# A nanobody against a Limosilactobacillus DUF1659 protein

A lone lysine on a loop stood out in this leucine-rich site, where helix, strand and loop residues came together. The target was a DUF1659 domain-containing protein from Limosilactobacillus, possibly just one domain of it.

Target sequence: MSMTQKFKTAKIQLTLVGEKHPKGAKHILNNVTETISEEQFSLLSSVMETLTGEKVTNANVIETQSIVMD

Starting nanobody (VHH): EVQLVESGGGLVQPGRSLTLSCAASGFSLENLIMGWYRQAPGKQRELVAAIFLDLRGPIDSVRGRFTISRDNAKNSIYLQMNSLRPEDTALYYCARIVSADNSRKAEHYWGQGTQVTVSS

This is the structural model for those sequences.
Amino acid sequence: MSMTQKFKTAKIQLTLVGEKHPKGAKHILNNVTETISEEQFSLLSSVMETLTGEKVTNANVIETQSIVMD
Amino acid sequence: EVQLVESGGGLVQPGRSLTLSCAASGFSLENLIMGWYRQAPGKQRELVAAIFLDLRGPIDSVRGRFTISRDNAKNSIYLQMNSLRPEDTALYYCARIVSADNSRKAEHYWGQGTQVTVSS
């Protein structure tokens, strides 16, 4: 009997803080279909900071994996 | 081969609208961070808008006037520019964003971009 874990989906949750949202604004990206690398996450955060003029203060990545039994 | 082709620029009067298009071939842009950049004479290239999946938006200076969108069936991104102002005059580029350092190093290989000129 063997088990295989396979990526299924992910959610990315970013909190950005600045003068417009001093307590934080949450941005949620659902149904991400690929594992997000550290490099892609850092780039996404930097893009969001550039677009909003605010800072990423918290981030969560929640992955769901399928377990396939043979 | 990999290509990004910008189009839709032109000469317009202040207050008018333009839609810029960027068609990708040779690769899918669906799961990539894509952006529109502009460079005015004598200025550095700047990010104007970016899109990744559901996350998108323009920079604050054009918020409410510019909207970025994506059509996956056409493998294209668009920049809708409303209420154009003379300071929006620039050469506009489509790019895959691959750098966090203010995006002047963003990948662009499609020639000259598309010129937008806003003049009375």

All structures and effects came from computation, and none from experiment. Numbering is sequential along each chain and follows no antibody scheme.

In the starting model, the lysine, target K20, formed a salt bridge with binder D60 and lay near the like-charged binder R63. In the binder's CDR2, F52 packed against target L29 and L44, L53 against V32, L55 against L29 and M48, and A50 and I59 against L51. Binder I33, L47 and I97 covered the helical target residues L43, L44, V47 and T50, while binder N31 hydrogen-bonded to target E34.

## Trial 1: V98L

V98L seemed to hurt predicted binding, and the starting design was kept. The CDR3 valine had only grazed target L43. The leucine variant could not be placed on the target with confidence, so its contacts offered no explanation.

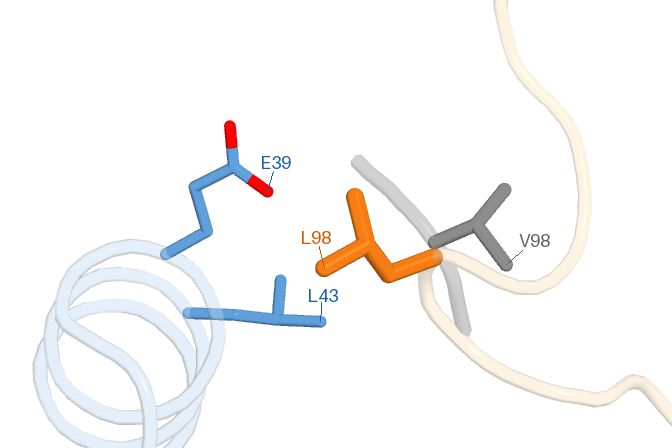
V98L laid onto the earlier design's pose, with the old side chain gray, the new one orange, and target E39 and L43 blue. These views use one predicted model apiece and draw its polar contacts as dashes; some don't hold up in repeat predictions, and the text doesn't count them.

## Trial 2: L53Y/P58S

Following L53Y/P58S, the complex was predicted to be far more stable, and both CDR2 replacements were carried forward. The tyrosine kept leucine's packing against target V32, extended it to T33, and hydrogen-bonded to both the backbone and side chain of T33. Binder position 58 only brushed target L51, whether proline or serine.

Nearby, binder D54 gained hydrogen bonds to target N30 and binder L55 reached target H27, although binder L47 left target T50. A ring bearing a hydroxyl plausibly suited this partly polar loop, but the trial did not separate the two replacements.

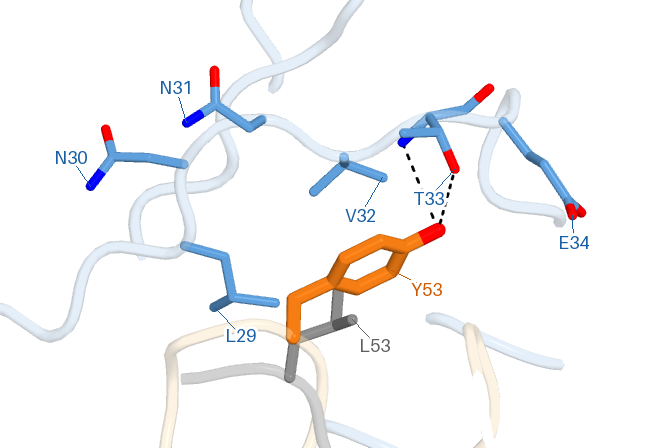
L53Y beside target L29, N30, N31, V32, T33 and E34.

## Trial 3: I33L/V98F

The I33L/V98F change hurt predicted binding severely and was dropped. In CDR1, I33 had rested on target L43 and L44, whereas leucine met V47. In CDR3, phenylalanine went well beyond valine's slight contact to lie against target I12, L29, Q40 and L44. These contacts belonged to a different pose, apparently a poorer arrangement overall, and neither replacement could be blamed alone.

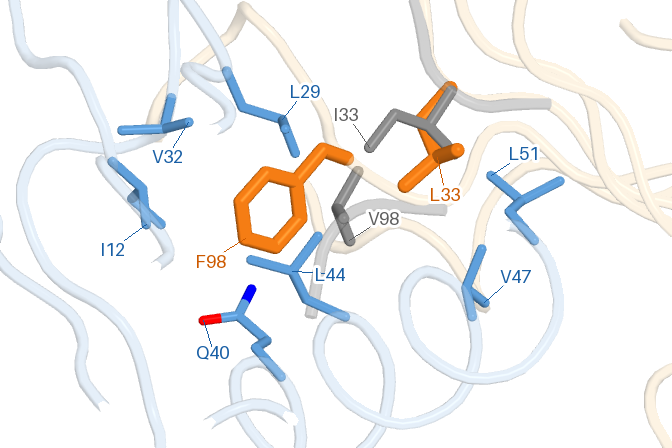
I33L/V98F with the old binder laid onto the new pose, among target residues including I12, L29, Q40, L44 and V47.

## Trial 4: Y53K

My read on Y53K was a probable loss in predicted affinity, so tyrosine stayed. Lysine leaned on target L29 and gave up the contacts with V32 and T33. Binder N31 also lost a hydrogen bond that it had been making to target T33. A flexible, charged chain seemed a poor substitute for the ring on this loop.

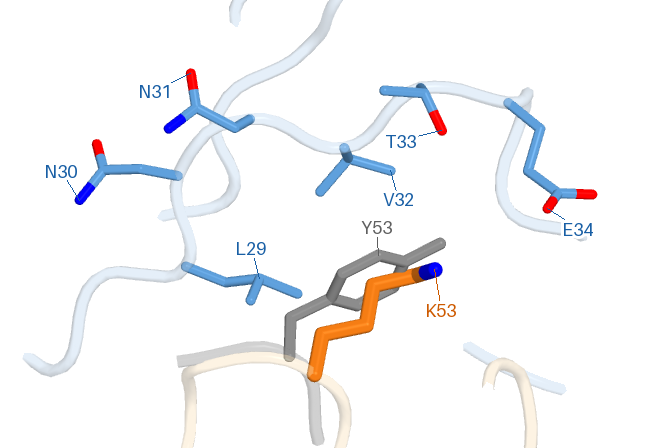
Y53K beside the target stretch from L29 to E34.

## Trial 5: D54I/I97F

Once D54I/I97F was introduced, the nanobody became a far weaker binder in the model, and the pair was discarded. Isoleucine at CDR2 position 54 still touched target L29 but lost aspartate's packing and hydrogen bonds with N30. In CDR3, phenylalanine kept the contact of I97 with target V47 and added L43.

Binder L47 and Y53 also gained packing, on target T50 and L29 respectively. The added nonpolar contact may have failed to repay the lost hydrogen bonds, though the bulkier F97 could have carried its own cost.

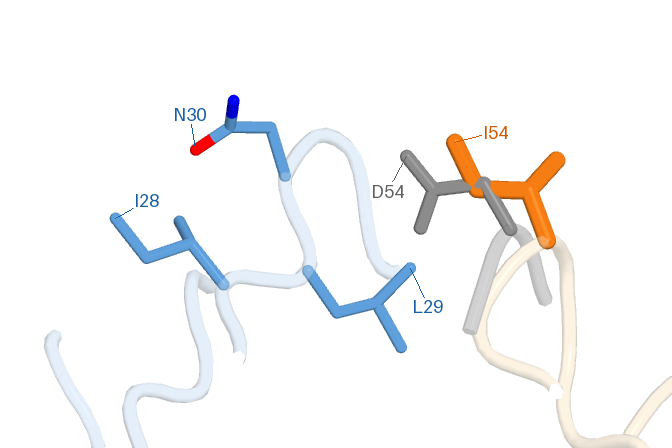
D54I beside target I28, L29 and N30.

## Trial 6: Y53L

Carrying Y53L, the binder was impaired in predicted binding relative to the best design so far, which was retained. Leucine lay against target L29 and V32 without bonding to T33. Binder N31 lost its bond to T33 too, and binder D54 lost its packing on target L29 and a hydrogen bond to N30. New contacts of binder L47 and I97 with target T50 and L43 did not compensate. Because S58 remained, this reversion showed that the tyrosine itself contributed to the gain in trial 2.

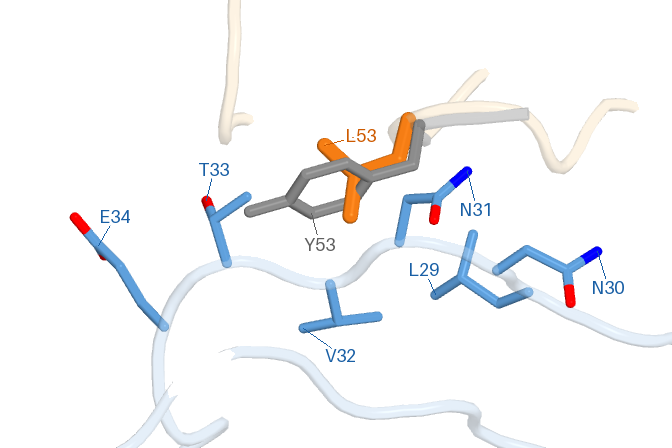
Y53L next to target L29 through E34, including V32 and T33.

## Trial 7: A100Y

A100Y seemed not to matter for predicted binding and was not adopted. The CDR3 alanine had skimmed target L43 and S46, and tyrosine found no lasting contact, so its larger surface apparently went unused. Binder I97 gained packing on target L43 without evident benefit.

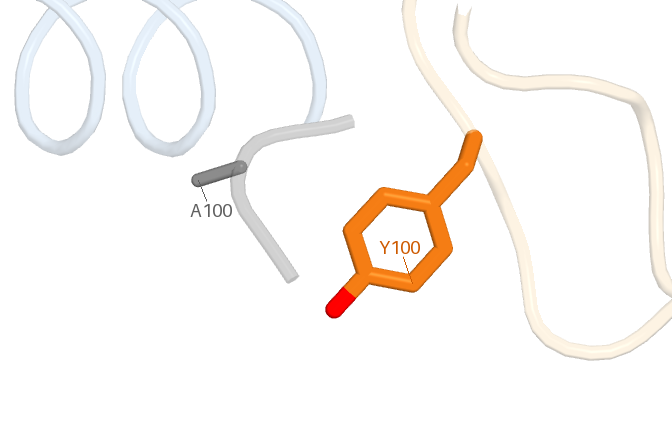
A100Y with the old binder laid onto the new pose and no target residue close enough to draw.

## Trial 8: G57D

Following G57D, the modelled complex was more stable, and the replacement joined L53Y/P58S in the best design so far. The CDR2 glycine had only grazed target L51, while aspartate lightly touched H27, M48, L51 and T52. Binder L47 regained target T50, and binder L55 lost target H27. With no hydrogen bond or salt bridge from D57, the contacts did not clearly explain the gain.

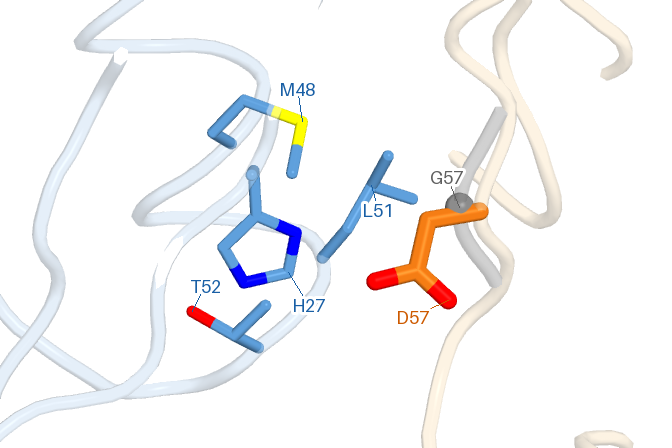
G57D among target H27, M48, L51 and T52.

## Trial 9: K105L

The K105L change was neutral for computed binding and was left out. Neither side chain at this CDR3 position held a contact with the target, which probably explained why exchanging a charge for a hydrophobic group mattered so little.

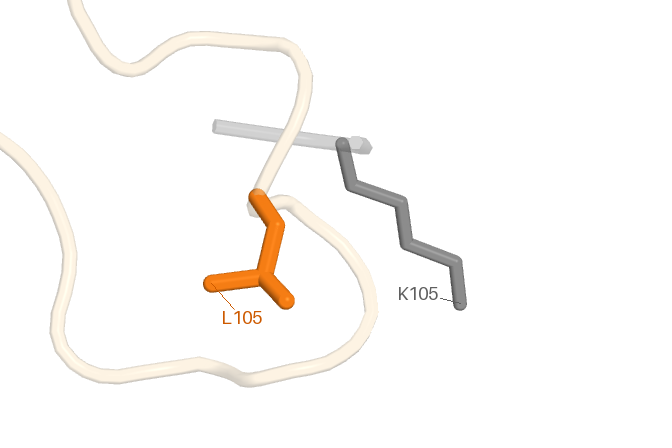
K105L with the old binder laid onto the new pose, too far from the target for any of its residues to appear.

## Trial 10: E107K

I read E107K as probably making no real difference to predicted affinity, and glutamate stayed. This CDR3 position had no steady partner on the target with either charge. Binder L55 recovered its packing on target H27, to no apparent advantage.

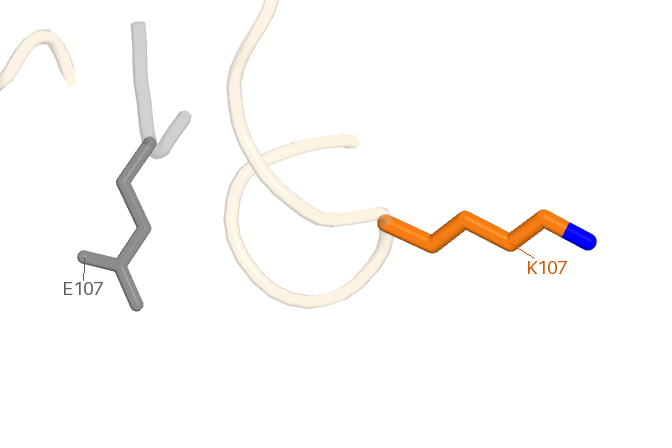
E107K with the old binder laid onto the new pose and no target residue within drawing distance.

## Trial 11: Y53L/D54Q

With Y53L/D54Q introduced, the nanobody was predicted to bind more weakly, and neither replacement was kept. Leucine held on to target V32 but lost T33. Glutamine preserved the packing on target L29 and the bond to the N30 backbone, but not aspartate's other contacts with N30. Since Y53L had already been unfavorable alone, the cost of D54Q remained uncertain.

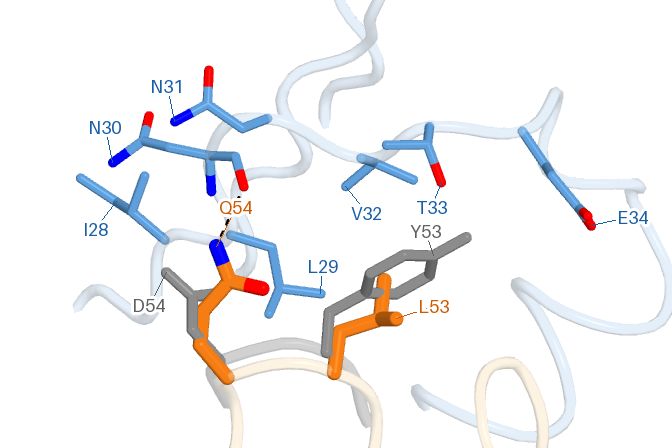
Y53L/D54Q along target I28 through E34.

## Trial 12: V98L

Carrying V98L, the binder was unchanged in predicted binding from the best design so far, so valine stayed. Both side chains merely brushed target L43. The same replacement had been unfavorable in trial 1, suggesting that its effect depended on the rest of the binder, though it helped in neither setting.

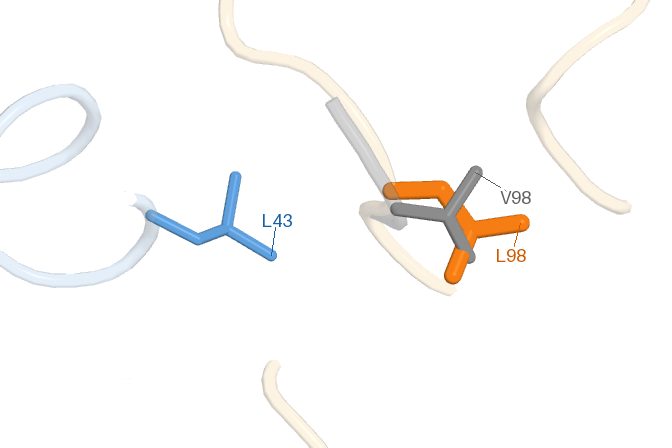
V98L beside target L43.

## Trial 13: N31H

Binder replacement N31H appeared to have no bearing on predicted binding and was set aside. Asparagine and histidine both rested against target E34, so this CDR1 contact seemed to accept either polar side chain.

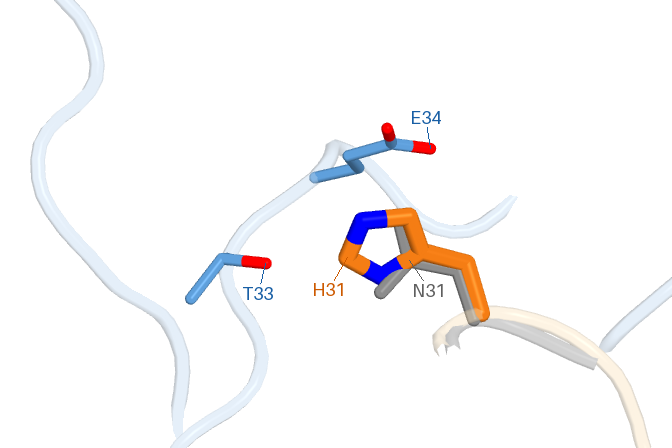
Binder N31H beside target T33 and E34.

## Trial 14: Y53A/D57S

Following Y53A/D57S, the complex was computed to be less stable, and the pair was rejected. Alanine scarcely reached target N30 and V32, and tyrosine's bonds to T33 disappeared. Serine packed against target M48 and L51 more closely than aspartate had. Losing the tyrosine was a likely cause, but a contribution from D57S could not be excluded.

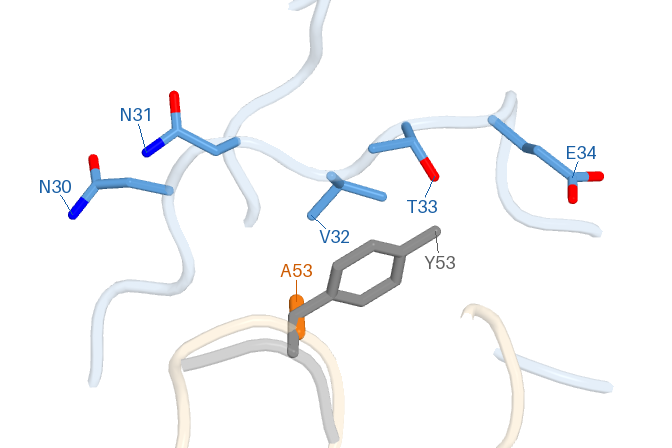
Y53A beside the target loop from N30 to E34.

## Trial 15: Y53L/V98F

The Y53L/V98F change hurt predicted binding and was not carried forward. Leucine again touched target L29 and V32 while abandoning T33, and binder D54 came away from target L29. Phenylalanine, like valine, only skimmed target L43, without the broad contacts seen in trial 3. The result was consistent with the loss of tyrosine alone.

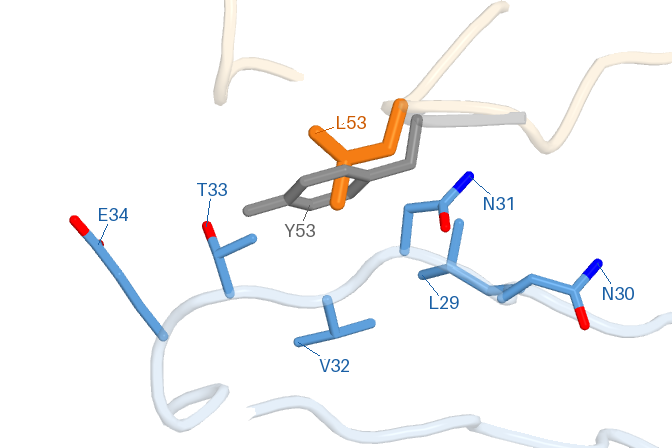
Y53L facing target L29, N30, N31, V32, T33 and E34.

## Trial 16: Y53R/D54S

My read on Y53R/D54S was a likely drop in modelled affinity, leaving the best design so far in place. Arginine exchanged the contacts with target V32 and T33 for a hydrogen bond to the backbone of target N31. Serine kept only aspartate's bond to the target N30 backbone. Backbone bonds without the accompanying packing and side-chain bonds appeared insufficient.

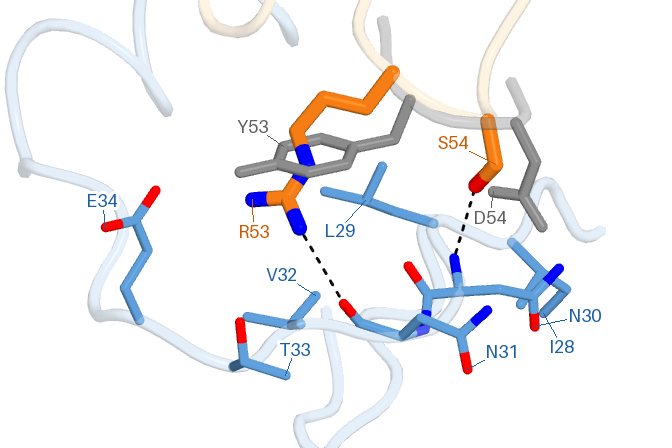
Y53R/D54S beside target I28 through E34, including N30 and N31.

## Trial 17: S58Y

Once S58Y was introduced, the nanobody was predicted to bind neither more tightly nor more weakly, and serine was retained. Tyrosine made only glancing contact with target L51, as serine and proline had, suggesting a peripheral position. Binder D57 settled against target M48 without altering the outcome.

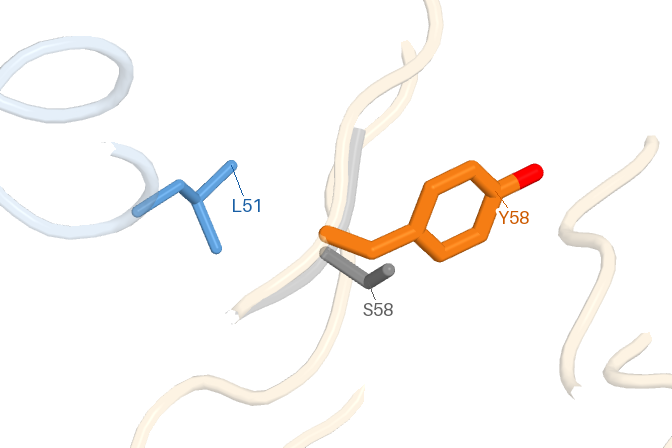
S58Y beside target L51.

## Trial 18: Y53H

Carrying Y53H, the binder was expected to bind less well than the best design so far, and tyrosine was kept. Histidine preserved the packing on target V32 but neither packed against T33 nor bonded to it. An aromatic ring alone seemed inadequate, perhaps because histidine lacked tyrosine's reach and hydroxyl.

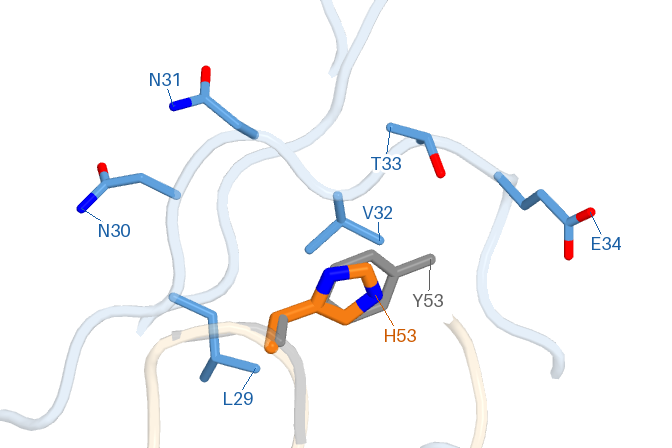
Y53H alongside target L29 through E34.

## The best design and what the target favored

The best design overall carried L53Y/G57D/P58S. It was predicted to bind far better than the starting nanobody, and its interface was modelled with confidence.

Final sequence: EVQLVESGGGLVQPGRSLTLSCAASGFSLENLIMGWYRQAPGKQRELVAAIFYDLRDSIDSVRGRFTISRDNAKNSIYLQMNSLRPEDTALYYCARIVSADNSRKAEHYWGQGTQVTVSS

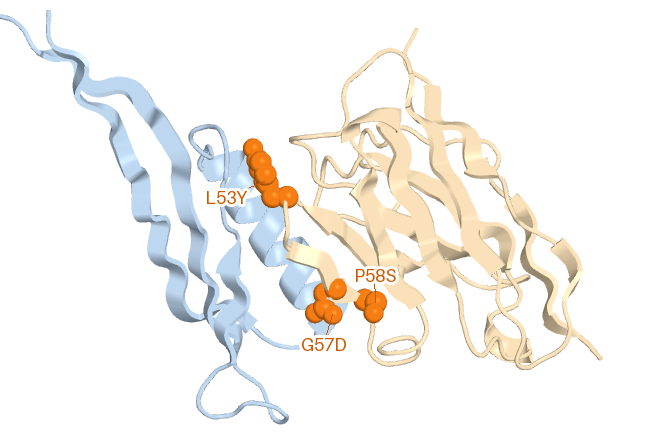
The whole final complex, with the target pale blue, the binder pale orange, and the side chains from L53Y/G57D/P58S as orange spheres.

The predictions favored a binder that combined hydrophobic packing with hydrogen bonds to the target loop at N30 and T33. Binder F52, L55 and I59 in CDR2 covered target L29, I36, L44, M48 and L51. Binder I33, L47 and I97 supplied further nonpolar contact with the helical surface, and the acidic binder D60 paired with target K20. Most of these roles were inferred from the models and never tested singly.

The clearest preference was for tyrosine at binder position 53, spanning target V32 and T33. Leucine, lysine and histidine each fared worse alone, as did alanine and arginine in pairs. Aspartate was favored over glycine at binder position 57. It also looked worth keeping at 54, opposite target N30, although every replacement there came with another.

Binder positions 31, 58, 100, 105 and 107 tolerated the single replacements tried but gained nothing from them, and larger side chains at 98 never helped. The predictions argued most strongly against I33L/V98F and D54I/I97F, and more generally against giving up the loop hydrogen bonds of binder Y53 and D54 for extra hydrophobic contact.